Designing an antibody Fv against TusB

This site on TusB, from Candidatus Erwinia haradaeae, mixes hydrophobic side chains, charges and polar groups across helices, strands and loops. Covering such a surface displaces water, so an antibody has to fit its shape while replacing the hydrogen bonds that the water supplied.

Target sequence: MLHTISRSPFYCDFPAILRLMSAGDDVLLLEDGVLSAIQGAETLKGLLNIMISLYILKEDLIARGLLIYISPQAQVISYDGFIELKIQHAQQISW

Starting Fv: VH: EVQLQQSGAELVKPGASVKLSCTASGFKYDDPQLHWVKQRPEKGLEWIGRIQIYFGLAKYDPKFQDKATITADTSSNTAYLQLSSLTSEDTAVYYCAGFYKSGLGYWGQGTTLTVSS VL: DIQMTQSPASLSASVGETVTITCRASGNINNPLAWYQQKQGKSPQLLVYNTAVLADGVPSRFSGSGSGTQYSLKINSLQPEDFGSYYCQHDYEDPWTFGGGTKLEIK

Backbone model:
């Protein structure tokens, strides 16, 4: 299953979102959702604890000046990579 | 298709330096994070470090910080491993590997380095 | 730095047997553990990531488990192609250290 998070963890119930994820799910961070994967963040710790694969849209990192602050445990992808990731998943949830 | 192509085998003298390369192809949609791994004969795998090619930011295992320098060329999607002050303990196969799905999912063929007087 | 202690260092088994390889971390690694298989003369291949998730194309006879500091790879009903070396690796924090390896030999 693919989970897409586009909202800042400061403006949503992030713990509730995490409870709906399962090990082996893919998680894609877009827009302000990329803030969830800053190295050292409690939100990142929560994501990694549920054994998901984490992806981040490069364009949203560049727009926010966050490229060097993002966890090495996340895979940085282009917009074309984002489309390819969505094509690979029959079931998707947007948050 | 993702491929990691490493440079050819090297035979060098003690005290010299060598620069190994790893070129990533098929990563059209990702910015590669490449890792370097050492394997001595009859030994296990040792993590040397990594680089995010787009940023050029390298990180190392502390035990390799004075031995290894990892750099990248974004225009060619190539990472480099430079090893300095070579000794016989540097004789090994050196792998590059690409981060994918929370693991090192892509591996190059390895480069054999022989340090011999 | 977190050290990975892998055991056993070597293991002899017959085709059809079930074997278990373990890794112990020197500190909690919060489940980002991978397992790699390396056949003689070949590059390593990712087998399991995130402790328990099989990489694409990996047979279901492989399974990973664990939490905290204790992790295991189980291989049910060994096949001839399963002989080789196995390594665990954590990616919880730098450095991303490997275990010492397990050489799995026929018989």
């Amino acid at each position: 299953m693919l989970h897409t998070i586009s909202r800042s963890p400061f403006y949503c119930d992030f713990p509730a979102i995490l409870r709906l994820m399962s090990a082996g799910d893919d998680v894609l961070l877009l827009e302000d959702g990329v803030l969830s994967a800053i190295q050292g963040a409690e939100t990142l710790k929560g994501l990694l604890n549920i054994m998901i694969s984490l992806y981040i849209l490069k364009e949203d990192l560049i727009a926010r000046g966050l490229l060097i602050y993002i966890s090495p445990q996340a895979q940085v992808i282009s917009y074309d990579g984002f489309i390819e990731l969505k094509i690979q998943h029959a079931q998707q949830i947007s948050w | 298709e993702v491929q990691l192509q490493q440079s050819g085998a090297e035979l060098v003298k003690p005290g010299a330096s060598v620069k190994l390369s790893c070129t990533a192809s098929g990563f059209k949609y990702d910015d590669p994070q490449l890792h370097w791994v050492k394997q001595r004969p009859e030994k296990g795998l040792e993590w040397i470090g990594r680089i995010q090619i787009y940023f050029g930011l390298a990180k190392y295992d502390p035990k390799f910080q004075d031995k290894a320098t990892i750099t990248a060329d974004t225009s060619s999607n190539t990472a480099y491993l430079q090893l300095s002050s070579l000794t016989s303990e540097d004789t090994a196969v050196y792998y590059c590997a690409g981060f994918y799905k929370s693991g090192l999912g892509y591996w190059g063929q390895g480069t054999t380095l022989t340090v011999s007087s | 730095d977190i050290q990975m202690t892998q055991s056993p260092a070597s293991l002899s088994a017959s085709v059809g047997e079930t074997v278990t390889i373990t890794c112990r971390a020197s500190g909690n690694i919060n489940n980002p553990l991978a397992w790699y298989q390396q056949k003689q003369g070949k590059s390593p291949q990712l087998l399991v990531y995130n402790t328990a998730v099989l990489a694409d194309g990996v047979p279901s006879r492989f399974s990973g488990s664990g939490s905290g500091t204790q992790y295991s790879l189980k291989i049910n009903s060994l096949q001839p192609e399963d002989f080789g070396s196995y390594y665990c690796q954590h990616d919880y924090e730098d450095p991303w250290t490997f275990g010492g390896g397990t050489k799995l030999e026929i018989k």

All structures and binding outcomes here are computed, not measured. HC and LC mark the antibody's heavy- and light-chain residues, numbered sequentially along each chain, and unprefixed residues belong to TusB. At each step a script mutates the template, the best design so far, and the variant is compared with it.

Step 1. LC Asn30 to Gln lengthens a CDR-L1 side chain resting against Asn49. The variant shows essentially unchanged predicted binding, so the template stays. The glutamine only grazes Lys45 and Asn49, and its extra reach seems to add nothing useful.

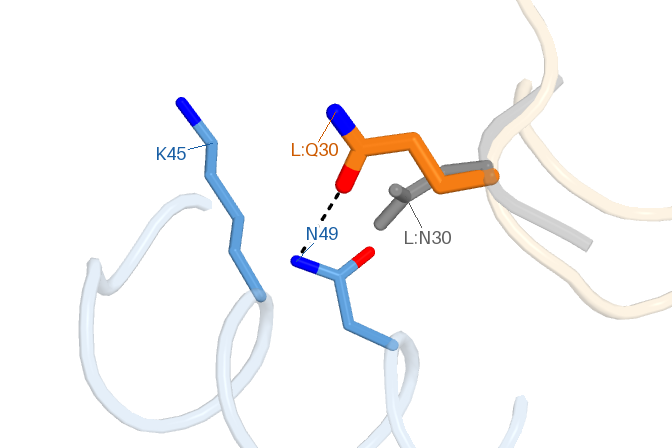
LC Asn30 to Gln beside Lys45 and Asn49, with the old side chain gray, the new one orange and target residues blue. Here and below, any dashes link polar atoms that lie close in one sampled model; a bond that most other predictions lack is treated as absent in the text.

Step 2. HC Ser102 to Arg replaces a CDR-H3 residue that just brushes Ile52, Ser53 and Leu54. My guess, from the prediction, is that this strengthens binding, and it becomes the template. The arginine hydrogen-bonds to the Leu48 backbone and lies against Leu48 and Gln73. Its long chain, tipped with hydrogen-bond donors, probably spans a gap that serine cannot.

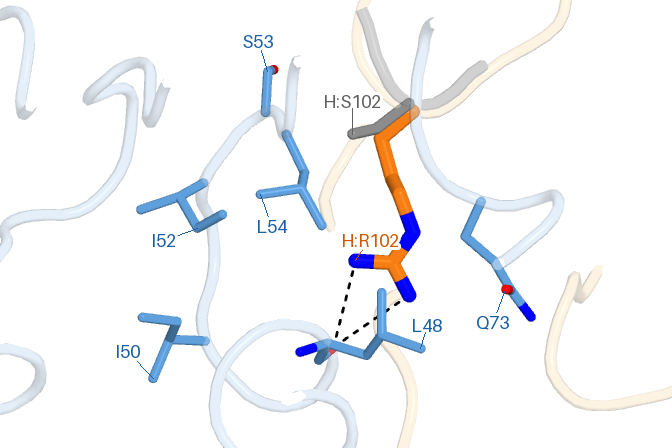
HC Ser102 to Arg near Leu48, Ile52 and Gln73.

Step 3. HC Asp31 to Asn comes with LC Pro32 to Gly. The aspartate touches Lys58 and Val76, forming a salt bridge with the first and a backbone hydrogen bond with the second, while the proline contacts Met51. Binding is expected to increase, and both mutations are carried forward. HC Asn31 makes only faint contact and LC Gly32 nothing steady, but LC Asn30 and LC Asn31 gain hydrogen bonds to the backbones of Lys45 and Asn49. Removing the proline may let CDR-L1 settle, though neither mutation can be credited alone.

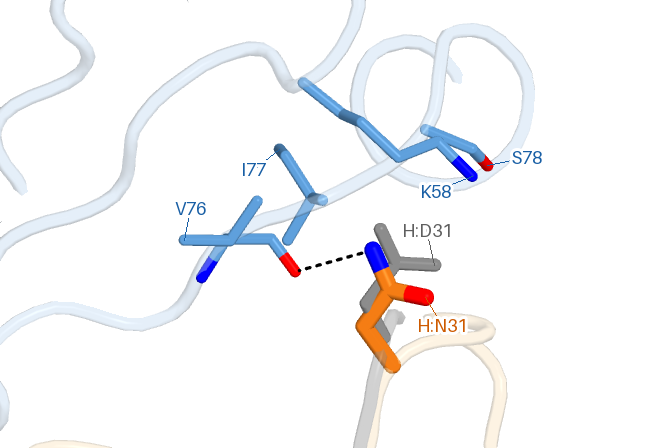
HC Asp31 to Asn near Lys58 and Val76.

Step 4. HC Asp30 to Pro is paired with HC Arg102 to Ser; the old residues form a salt bridge with Lys58 and a hydrogen bond to Leu48, respectively. Predicted binding is much lower, and the pair is dropped. Both replacements barely reach TusB, and HC Lys101 loses contact with Ser53 and Gln75. Giving up two polar anchors together is the likely cause.

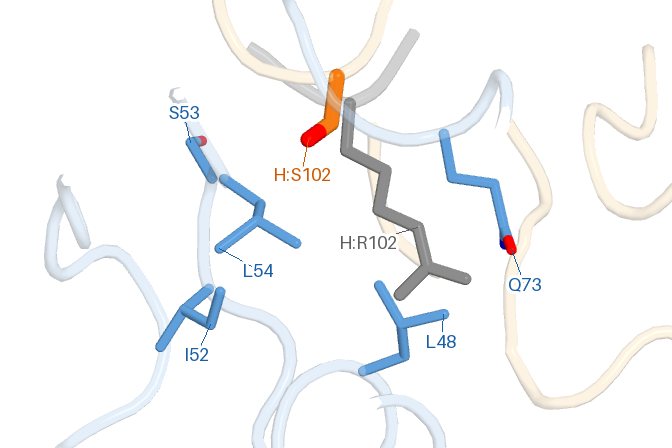
HC Arg102 to Ser near Leu48, Ile52 and Ser53.

Step 5. HC Tyr100 to Asp and LC Trp96 to Arg replace aromatics that skim Gln75 and rest on Pro72, respectively. Introducing both is predicted to lower binding sharply, so neither is kept. The arginine retains the Pro72 contact and adds a hydrogen bond to its backbone, but the aspartate hardly engages, and HC Lys101, LC Asn30 and LC Asn31 all lose contacts. Trading rings for charges may disturb the loops' packing; either mutation could be responsible.

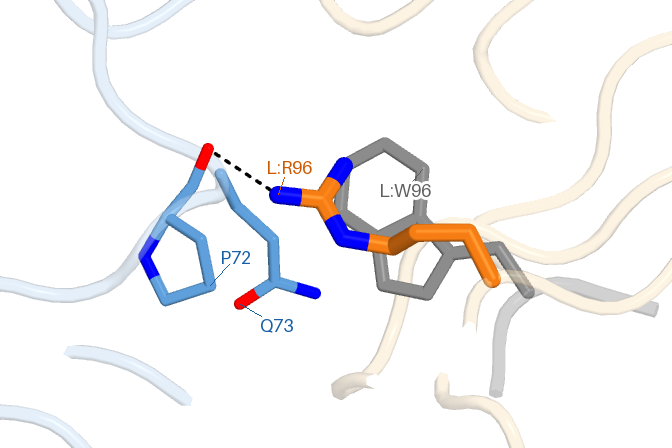
LC Trp96 to Arg beside Pro72 and Gln73.

Step 6. HC Lys28 to Arg accompanies HC Gln33 to Pro. The lysine leans on Glu84, and the glutamine hydrogen-bonds to the Pro72 backbone. The pair renders the Fv a weaker predicted binder and is discarded. The arginine gains a salt bridge with Glu84, while the proline has no lasting contact. I suspect the lost hydrogen bond or a stiffer loop outweighs the new bridge, but the effects are not separated.

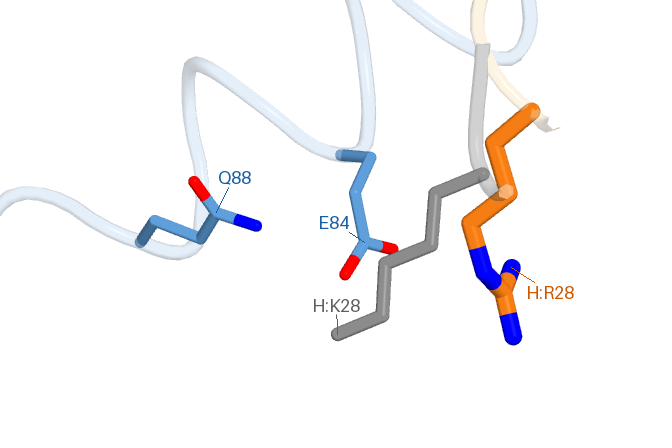
HC Lys28 to Arg near Glu84 and Gln88.

Step 7. HC Asp30 to Arg reverses the charge of a residue paired with Lys58. This variant shows poorer predicted binding, and the aspartate stays. The arginine lies against Ile77 instead, and nearby CDR-H1 contacts reshuffle. Losing the salt bridge and placing a positive charge near a lysine are both plausible costs.

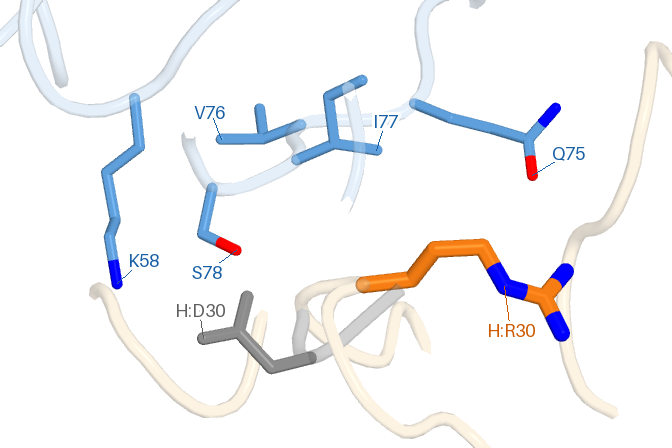
HC Asp30 to Arg near Lys58 and Ile77.

Step 8. LC Asn30 to Tyr replaces an amide that now bonds to the Lys45 backbone and touches Asn49. I expect this to leave binding about unchanged, and the template stands. The ring keeps the Asn49 contact without the hydrogen bond. Together with step 1, this suggests a tolerant position.

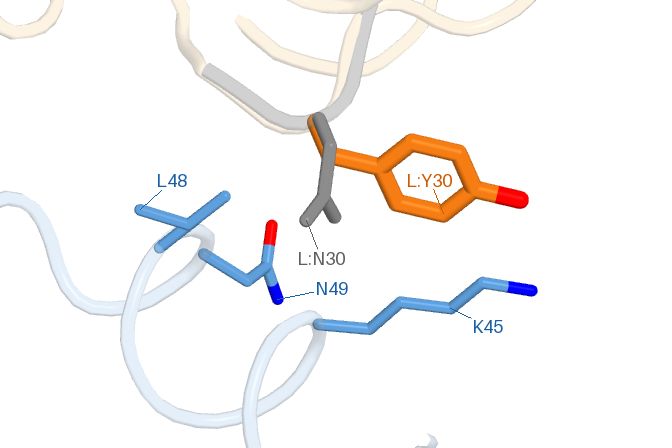
LC Asn30 to Tyr near Lys45 and Asn49.

Step 9. LC Asn50 to Phe changes a CDR-L2 residue that touches Met51 and hydrogen-bonds to the backbones of Met51 and Ile52. Binding is expected to fall far below the template's, so the asparagine is retained. The ring spreads over Leu48, Asn49, Ile50 and Met51 but cannot replace those bonds, and HC Arg102 and LC Asn30 lose contacts. Covering backbone polar groups without partnering them probably costs more than the packing returns.

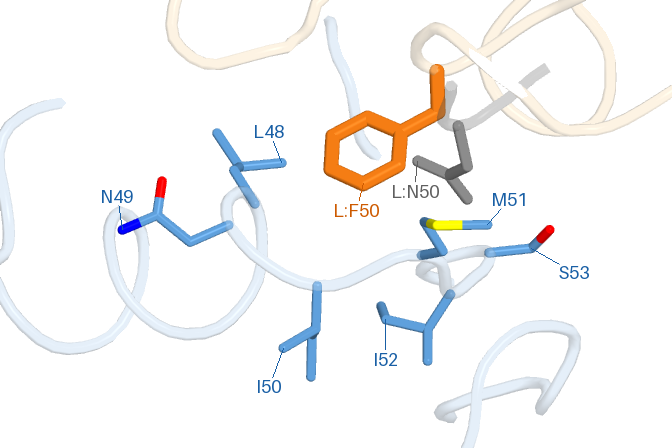
LC Asn50 to Phe beside the stretch from Leu48 to Ser53.

Step 10. HC Arg102 to Ser, this time alone, replaces the side chain bonded to the Leu48 backbone. Predicted binding is lower, and the arginine remains. The serine makes only glancing contacts, and HC Lys101 slips off Ser53. This supports the reading of step 2, and the steeper fall in step 4 suggests that HC Asp30 to Pro carries its own cost.

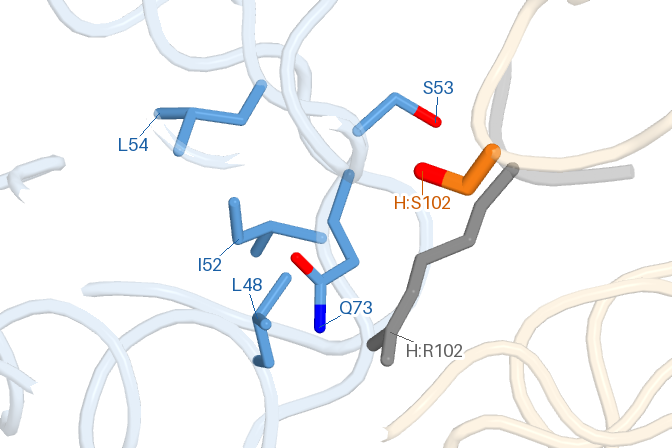
HC Arg102 to Ser near Leu48, Ser53 and Gln73.

Step 11. LC Asn50 to Leu puts a hydrocarbon of similar size in place of the amide bonded to Met51 and Ile52. Introducing it should, by the prediction, lower binding greatly, and it is not kept. Leucine touches both residues without hydrogen-bonding, and HC Arg102 loses its hold on Leu48. Since leucine and phenylalanine fare alike, the missing amide is a likelier explanation than bulk alone.

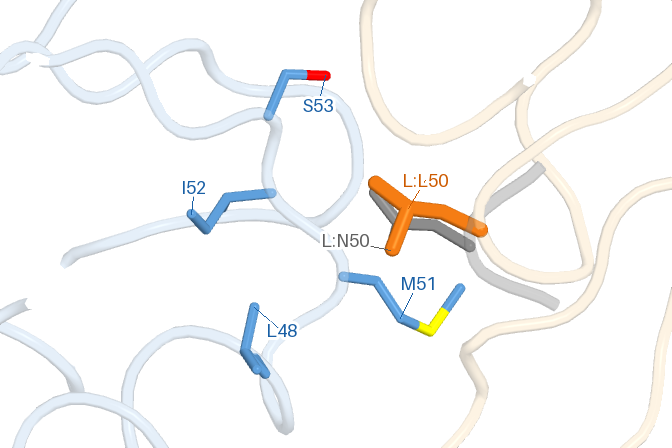
LC Asn50 to Leu beside Met51 and Ile52.

Step 12. LC Asn31 to Ile replaces a residue that touches Met51 and hydrogen-bonds to Asn49, including its backbone. This renders the Fv neither more nor less potent in the model, so the template holds. Isoleucine sits against Asn49, Ile50 and Met51, while LC Asn30 and LC Asn50 lose hydrogen bonds to Lys45 and Met51. Here, added hydrophobic contact seems to balance the polar losses.

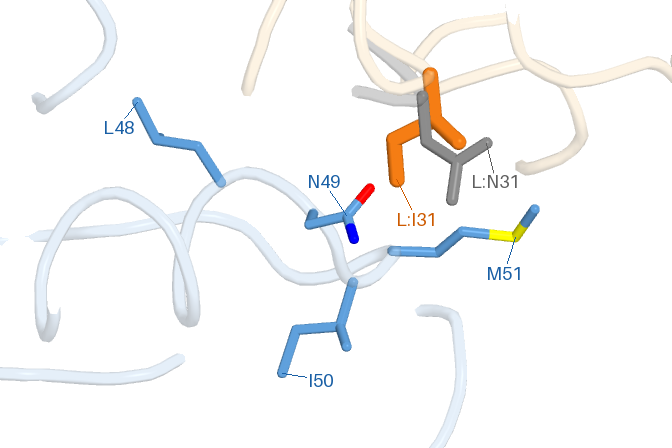
LC Asn31 to Ile near Asn49, Ile50 and Met51.

Step 13. HC Arg102 to Gly removes the side chain that holds Leu48. The variant shows far poorer predicted binding and is set aside. Glycine makes no steady contact, and the losses spread to HC Lys101 with Asp26, LC Asn50 with Met51 and LC Tyr92 with Gln73. A more flexible CDR-H3 could explain why glycine costs more than serine.

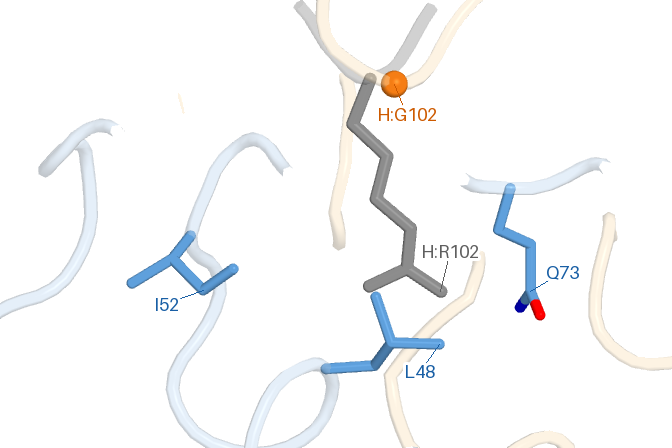
HC Arg102 to Gly near Leu48, Ile52 and Gln73.

Step 14. HC Arg50 to Tyr and HC Tyr54 to Glu alter CDR-H2, where the arginine contacts Pro72 and the tyrosine contacts Lys58 and Leu67. My guess from the model is that binding stays about the same, and neither is adopted. The new tyrosine still covers Pro72, while the glutamate forms a salt bridge with Lys58 but leaves Leu67. The pair may simply exchange packing for charge pairing.

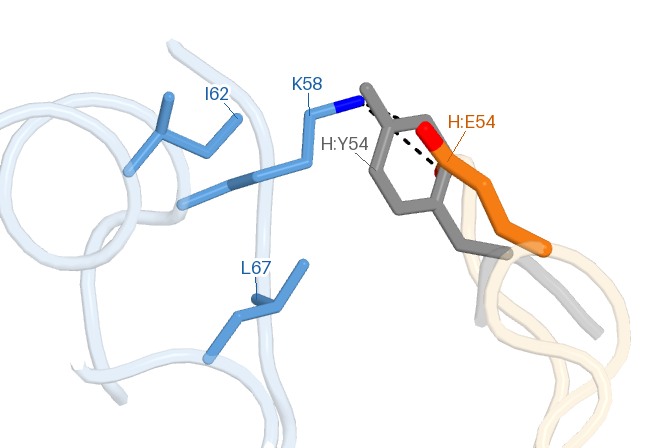
HC Tyr54 to Glu near Lys58, Ile62 and Leu67.

Step 15. HC Tyr29 to His shrinks a ring that touches Tyr55, Ile77, Gly81 and Leu85 and hydrogen-bonds to Gln88. Binding is expected to stay level, leaving the template as it is. The histidine contacts Gly81 and Glu84, and its backbone bonds to that of Ser78. This region apparently accepts more than one arrangement.

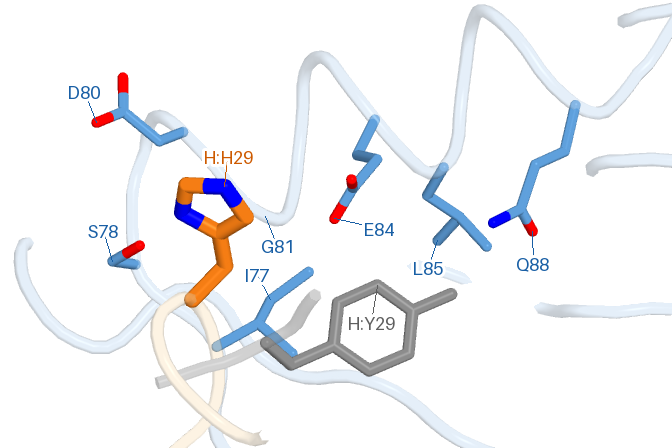
HC Tyr29 to His near Ser78, Gly81, Glu84 and Gln88.

Step 16. LC Ala52 to Ile enlarges a CDR-L2 residue with no steady target contact. Predicted binding is higher, and this becomes the template. The isoleucine reaches Ala23 and Met51, and HC Tyr54 picks up Ile62. The gain probably comes from covering hydrophobic surface without sacrificing a hydrogen bond.

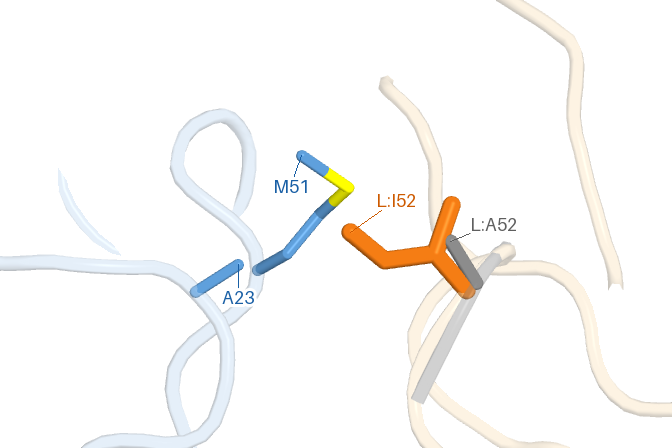
LC Ala52 to Ile beside Ala23 and Met51.

Step 17. LC Asp91 to Ser changes a CDR-L3 residue whose backbone hydrogen-bonds to Gln73. Introducing it is predicted to lower binding, so the aspartate is kept. The backbone bond survives, while HC Tyr54 loses Ile62 and Leu67. The local contacts do not explain this result.

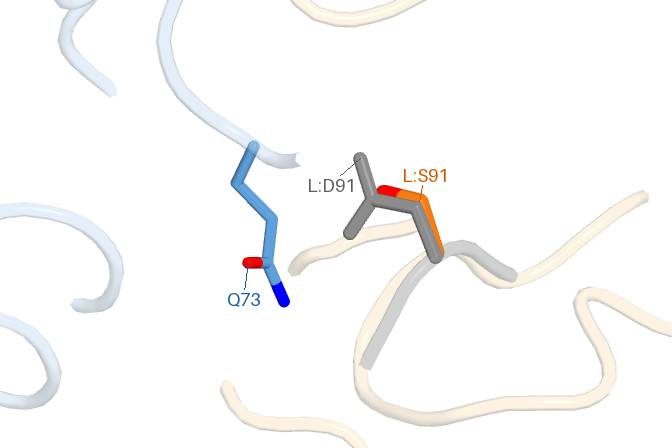
LC Asp91 to Ser beside Gln73.

Step 18. HC Lys101 to Tyr replaces a CDR-H3 residue that forms a salt bridge with Asp26 and rests on Ser53. It renders the Fv much less potent in the prediction and is not taken forward. The ring contacts Tyr55 instead, which likely cannot make up for leaving Asp26 without its charged partner.

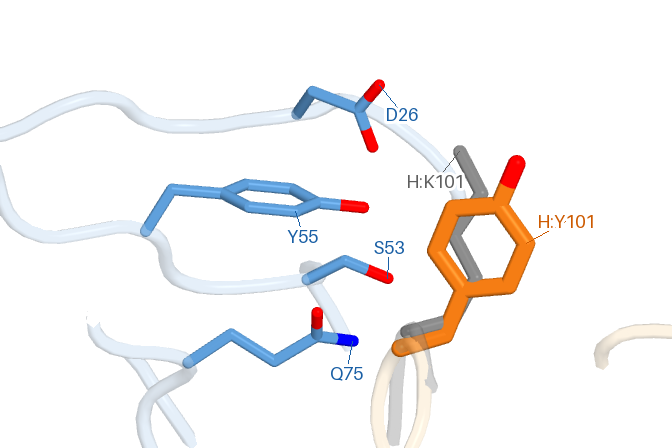
HC Lys101 to Tyr near Asp26, Ser53 and Tyr55.

The best design overall is the template from step 16, carrying HC Asp31 to Asn, HC Ser102 to Arg, LC Pro32 to Gly and LC Ala52 to Ile. It is predicted to bind far better than the starting Fv, with a confidently modelled interface.

Final Fv: VH: EVQLQQSGAELVKPGASVKLSCTASGFKYDNPQLHWVKQRPEKGLEWIGRIQIYFGLAKYDPKFQDKATITADTSSNTAYLQLSSLTSEDTAVYYCAGFYKRGLGYWGQGTTLTVSS VL: DIQMTQSPASLSASVGETVTITCRASGNINNGLAWYQQKQGKSPQLLVYNTIVLADGVPSRFSGSGSGTQYSLKINSLQPEDFGSYYCQHDYEDPWTFGGGTKLEIK

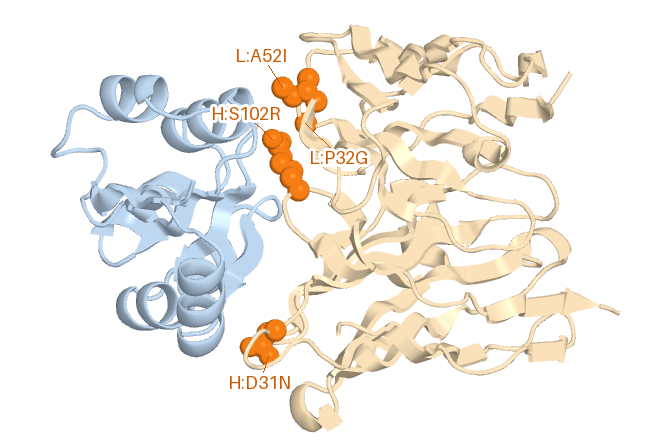
The final complex, with TusB pale blue, the Fv pale orange and side chains that differ from the start as orange spheres.

The predictions favor a binder that satisfies the TusB backbone from Leu48 to Ile52, using a long hydrogen-bond donor at HC Arg102 and a small amide at LC Asn50. They also favor complementary charges, with HC Lys101 facing Asp26 and HC Asp30 near Lys58, and a hydrophobic side chain at LC Ile52 over Ala23 and Met51. HC Asn31 and LC Gly32 are supported only as a pair. HC Gln33, HC Tyr100 and LC Trp96 are prudent to keep, though none is tested alone, and LC Asp91 is preferred to serine for unclear reasons. HC Tyr29, LC Asn30 and LC Asn31 tolerate the replacements tried.

The changes to avoid, on these predictions, are shortening HC Arg102, making LC Asn50 hydrophobic, putting an aromatic in place of HC Lys101 and reversing the charge of HC Asp30. Extra hydrophobic contact looks most useful where it leaves those polar anchors in place.